# Editing an antibody Fv against 3-hydroxyisobutyrate dehydrogenase

The target is 3-hydroxyisobutyrate dehydrogenase from Coriobacteriia: MDKELFDYTAQKVDELLAASSSSEGTLKAAQTWKDAVAGGIDDEALDAQTKLLLDALDEHHTTIDEVIAFASGPARELFGEEAAGQLLVHQQERKAEGARYCDCAACTAAQELLARHGRPVL

The starting Fv, numbered sequentially along each chain, is: VH: QVELVQSGAEVKKPGESLKISCKGSGYTFAKYSIGWVRQAPGKGLEWMGEILPSNGEAEYSPSFQGQVTISADKSISTAYLQWSSLKASDTAMYYCARIGLGTKAFDYWGQGTLVTVSS VL: DIALTQPASVSGSPGQSITISCTGTSSAIRDLDYVSWYQQHPGKAPKLMIYEVSKRFSGVSNRFSGSKSGNTASLTISGLQAEDEADYYCSSVISILDFVVFGGGTKLTVL

All structures and binding effects here are computational predictions, not measurements.

## Heavy K104L

Heavy K104L ranks lower than the starting Fv, which remains the parent sequence. In CDR-H3, heavy Lys104 hydrogen-bonds to the backbone of target Ser20 and Ser22. Leucine still rests against Ser20 and reaches target Leu27, but its side chain cannot donate hydrogen bonds. The added packing apparently does not make up for the lost bonds to this loop.

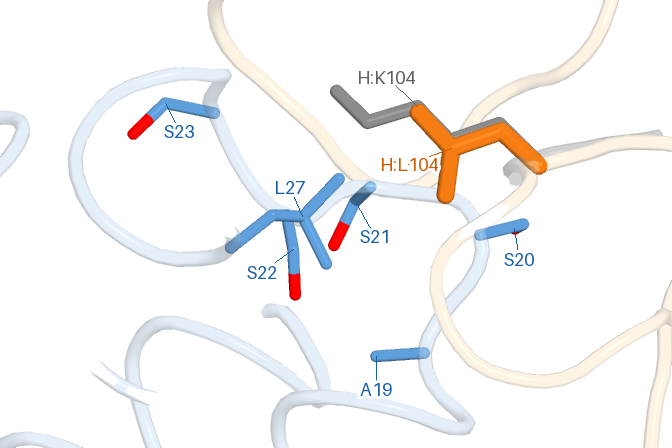
Heavy K104L near target Ser20, Ser22 and Leu27, with the old side chain gray, the new one orange and target residues blue. In every panel, a dashed line is a polar contact in that particular model; the text goes by what most predictions agree on, which may be fewer bonds.

## Heavy I99M + heavy G102V + light Y34S

Predicted affinity decreases with heavy I99M + heavy G102V + light Y34S. Heavy Gly102 had a backbone hydrogen bond with target Leu17, and light Tyr34 lay against target Glu24 and Leu27; neither replacement holds a stable contact. Heavy position 99 only grazes the target either way. Either loss could matter, and this design cannot separate them.

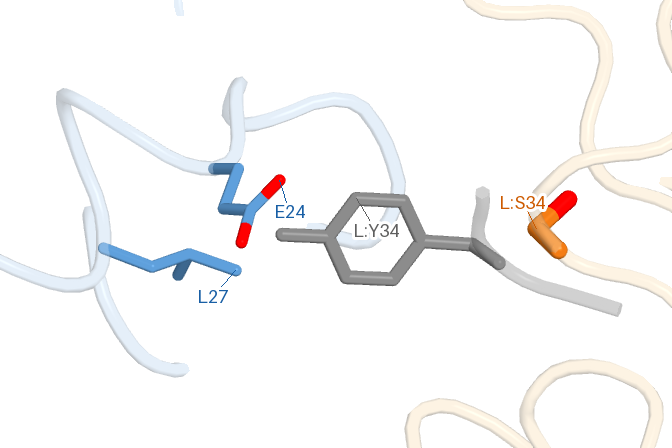
Light Y34S with target Glu24 and Leu27.

## Heavy L101Y + light R30N + light I96F

The combination heavy L101Y + light R30N + light I96F underperforms in silico. Heavy Tyr101 keeps leucine's contacts with target Leu17 and Ala18 and adds Asp14, while light position 30 stays disengaged. Light Phe96 retains target Thr62 and Phe70 but loses Glu66 and Val67. A flat ring may fit there less well than branched isoleucine, though the other edits could contribute.

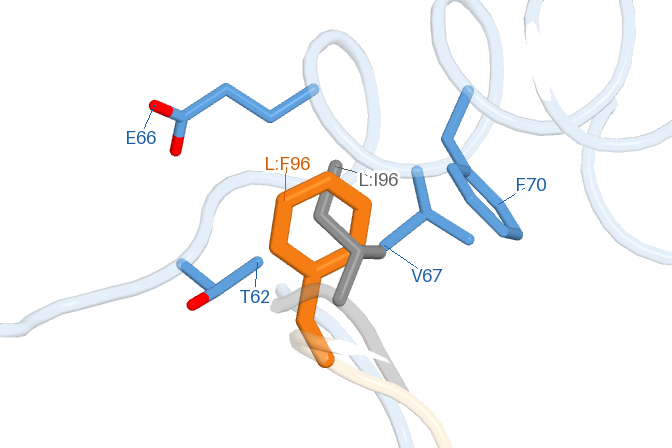
Light I96F among target Thr62, Glu66, Val67 and Phe70.

## Heavy E57R

Heavy E57R is expected to enhance affinity and joins the parent sequence. The CDR-H2 glutamate had no lasting target contact, whereas arginine hydrogen-bonds to the backbone of target Asp103 and lies against Ala105. Its length and hydrogen-bond donors probably let it engage a loop that glutamate could not.

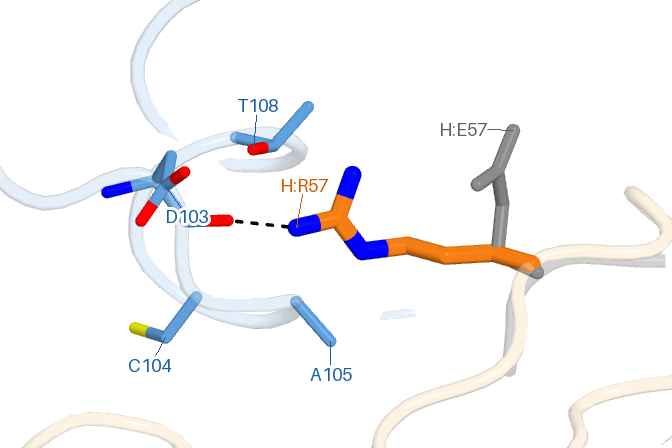
Heavy E57R beside target Asp103, Cys104 and Ala105.

## Light V100I

With light V100I, the design ranks higher, and the edit is kept. Valine in CDR-L3 only brushed target Ser20; isoleucine, one carbon larger, settles against it. Heavy Asn55 also gains packing with target Glu15. The likely benefit is a small gap filled without a change in chemical character.

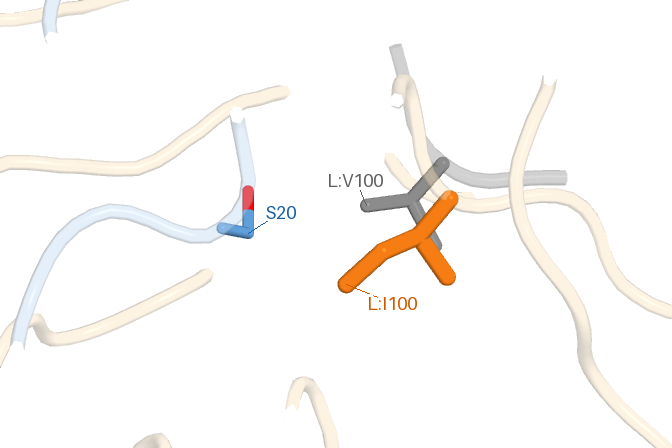
Light V100I next to target Ser20.

## Light Y34R

Light Y34R is expected to reduce affinity. Arginine forms a salt bridge with target Glu24 but gives up the tyrosine's packing against Glu24 and Leu27. The ring seems more valuable at this CDR-L1 position, perhaps because charged groups must shed water to pair.

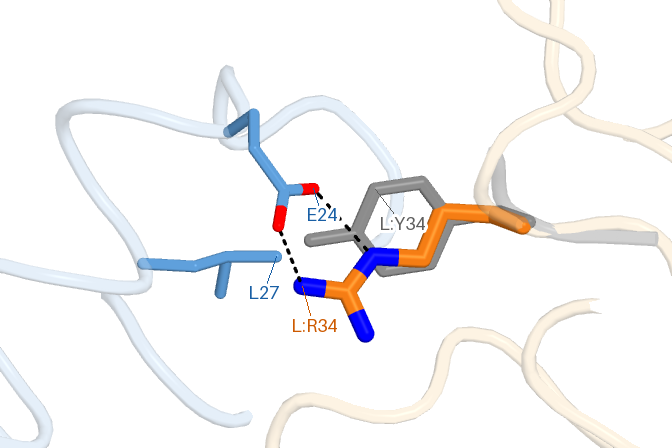
Light Y34R with target Glu24 and Leu27.

## Light S26D

Predicted affinity is about unchanged by light S26D, so the parent sequence stands. Serine skimmed target Glu77 and Leu78, and aspartate makes no persistent contact. Elsewhere, light Ala28 gains target Leu78, and light Phe99 trades target Phe79 for Ser21, with no evident net benefit.

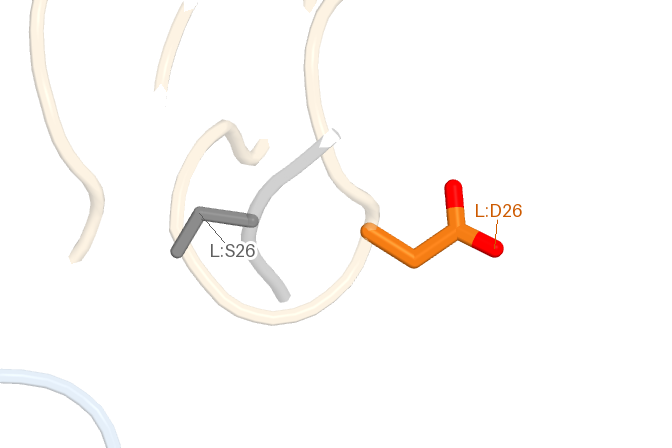
Light S26D, with the old binder overlaid on the new pose and no target residue near enough to draw.

## Light S26A

Light S26A ranks about level with the parent sequence and is not kept. Alanine also loses the serine's faint contacts with target Glu77 and Leu78. Since polar, acidic and small nonpolar residues fare alike, this side chain probably contributes little.

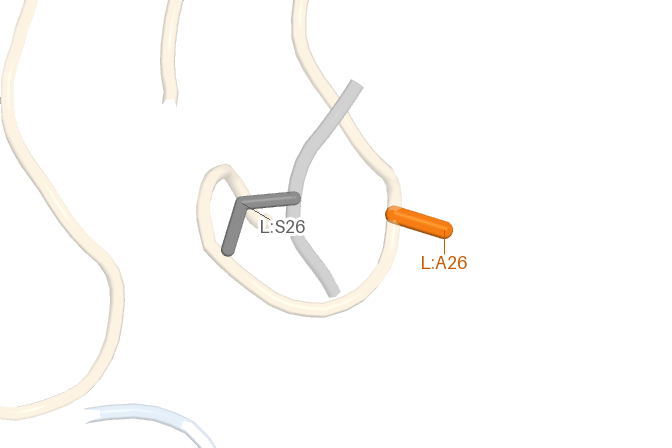
Light S26A, with the old binder superimposed on the new pose and no target residue within drawing range.

## Heavy G102Y

Heavy G102Y ranks far lower. The backbone hydrogen bond between heavy Gly102 and target Leu17 disappears, leaving tyrosine only a glancing touch. Valine lost the same bond earlier. Glycine's small size and backbone freedom probably allow a close approach that larger residues prevent.

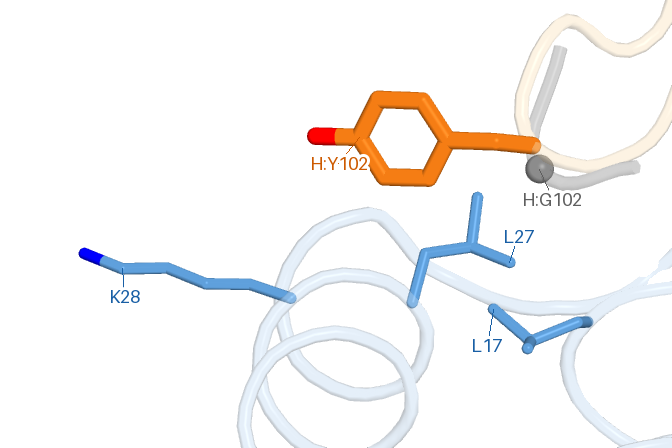
Heavy G102Y near target Leu17, Leu27 and Lys28.

## Heavy S33P + heavy I99L + light D98G

Together, heavy S33P + heavy I99L + light D98G outperform the parent sequence in silico, and all three are carried forward. Heavy Pro33 packs against target Ala18, replacing serine's hydrogen bond to that backbone. Light Gly98 exchanges aspartate's packing with target Ser21 for a hydrogen bond from its own backbone to Ser20, while heavy Glu50 loses its bond to Ser20. Heavy position 99 remains marginal. Proline may steady its loop and glycine may relieve crowding, but no edit is isolated here.

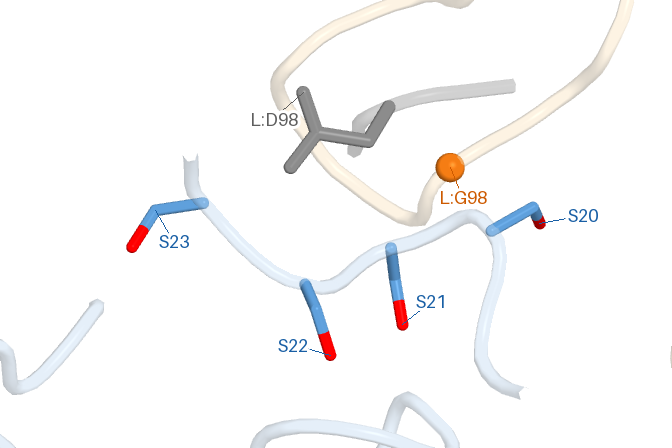
Light D98G along target Ser20 to Ser23.

## Heavy L99V + heavy K104T + light F99Y

The design with heavy L99V + heavy K104T + light F99Y ranks lower. Heavy Val99 drifts out of contact, while light Tyr99 preserves phenylalanine's packing with target Phe70 and Phe79. Heavy Thr104 touches target Ser20 but lacks lysine's bonds to the Ser20 and Ser22 backbone. That echoes heavy K104L, making it a plausible, unproven cause.

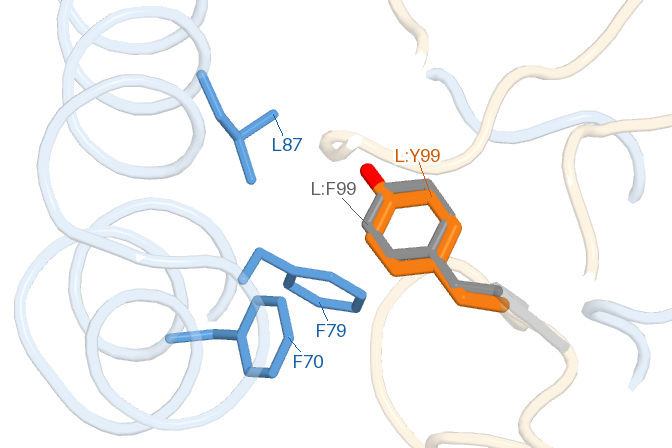
Light F99Y among target Phe70, Phe79 and Leu87.

## Light I94F + light G98Y + light F99M

Light I94F + light G98Y + light F99M underperforms in silico. Light Ile94 and Phe99 both contacted target Phe70. Now light Phe94 meets target Leu78 and Phe79, and light Met99 only Phe79. Light Tyr98 rests on target Ser21 and Ser23 without glycine's hydrogen bond, and heavy Arg57 loses its bond to target Asp103. Uncovering Phe70 may be one of several costs.

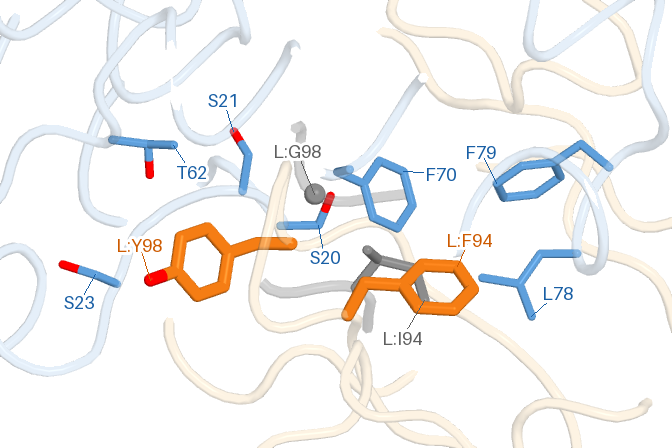
Light G98Y and I94F with target Ser21, Ser23, Phe70, Leu78 and Phe79.

## Heavy L99I

Heavy L99I leaves predicted affinity about the same, so leucine stays. Both residues merely graze target Ser20. This reversal suggests that the earlier three-edit gain came from heavy Pro33, light Gly98 or both. However, light Gly98 loses its bond to Ser20 here as heavy Glu50 regains one, so that particular bond seems replaceable.

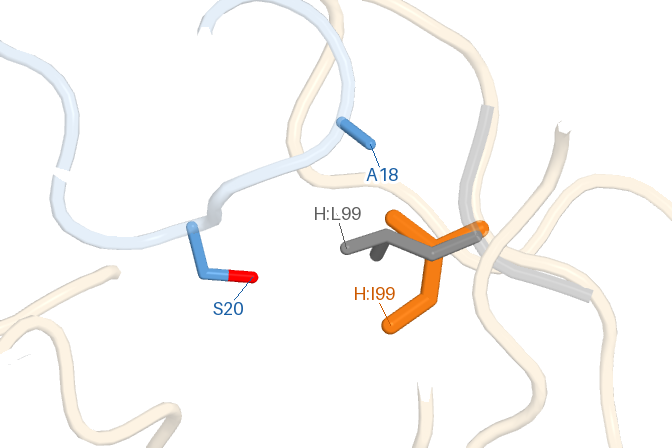
Heavy L99I near target Ala18 and Ser20.

## Heavy K104P + light Y34R + light G98E

Predicted affinity decreases for heavy K104P + light Y34R + light G98E. Light Glu98 makes broader contact than glycine, including bonds to the backbone of target Ser20 and Ala105. Light Arg34 bonds to the target Ser22 backbone but leaves Leu27, and heavy Pro104 loses lysine's hydrogen bonds. Both losses accompanied lower ranks before and may outweigh the new contacts.

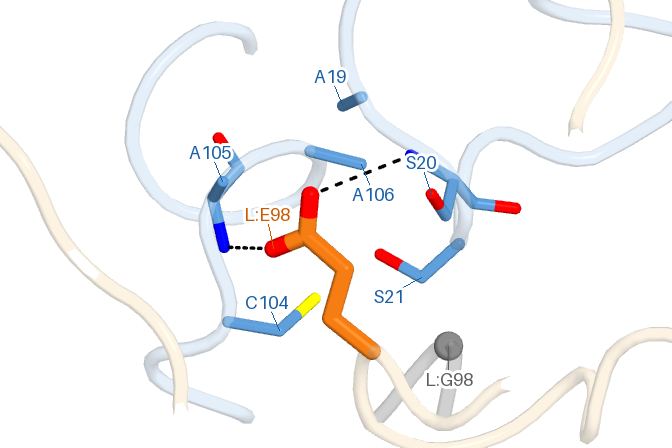
Light G98E beside target Ala19, Ser20, Ser21 and Ala105.

## The resulting sequence

The best design carries heavy S33P + heavy E57R + heavy I99L + light D98G + light V100I. It ranks far higher than the start, with a confidently predicted interface.

Its sequence is: VH: QVELVQSGAEVKKPGESLKISCKGSGYTFAKYPIGWVRQAPGKGLEWMGEILPSNGRAEYSPSFQGQVTISADKSISTAYLQWSSLKASDTAMYYCARLGLGTKAFDYWGQGTLVTVSS VL: DIALTQPASVSGSPGQSITISCTGTSSAIRDLDYVSWYQQHPGKAPKLMIYEVSKRFSGVSNRFSGSKSGNTASLTISGLQAEDEADYYCSSVISILGFIVFGGGTKLTVL

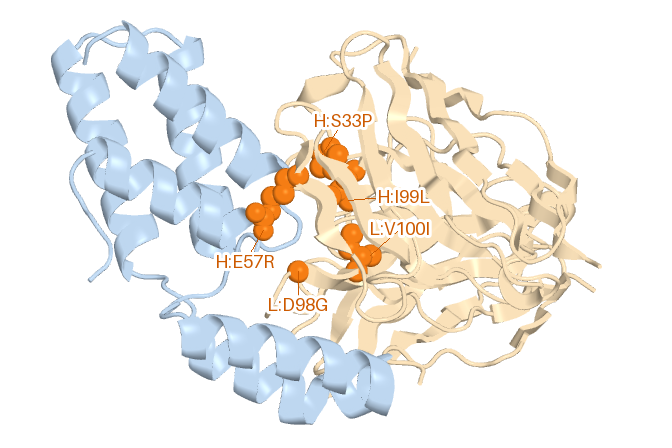
The final complex, with the target pale blue, the binder pale orange and side chains differing from the start as orange spheres.

## What the predictions favor

Along target Leu17 to Ser22, the predictions favor a close fit and bonds to the backbone: glycine at heavy 102, lysine's long hydrogen-bond donor at heavy 104, and isoleucine at light 100. Heavy Pro33 and light Gly98 are favored together, with their separate contributions unknown. Arginine at heavy 57 extends the interface to target Asp103.

Nonpolar packing appears to carry much of the rest. Light Tyr34 covers target Leu27, while light Ile94, Ile96, Leu97 and Phe99 surround target Phe70. Light 26 tolerates the small residues tried, and heavy 99 accepts leucine or isoleucine.

The predictions disfavor bulk at heavy 102, losing the lysine at heavy 104, and trading the ring of light Tyr34 for a salt bridge. Phenylalanine at light 94 or 96 and larger residues at light 98 also warrant caution, although that evidence comes only from combined edits.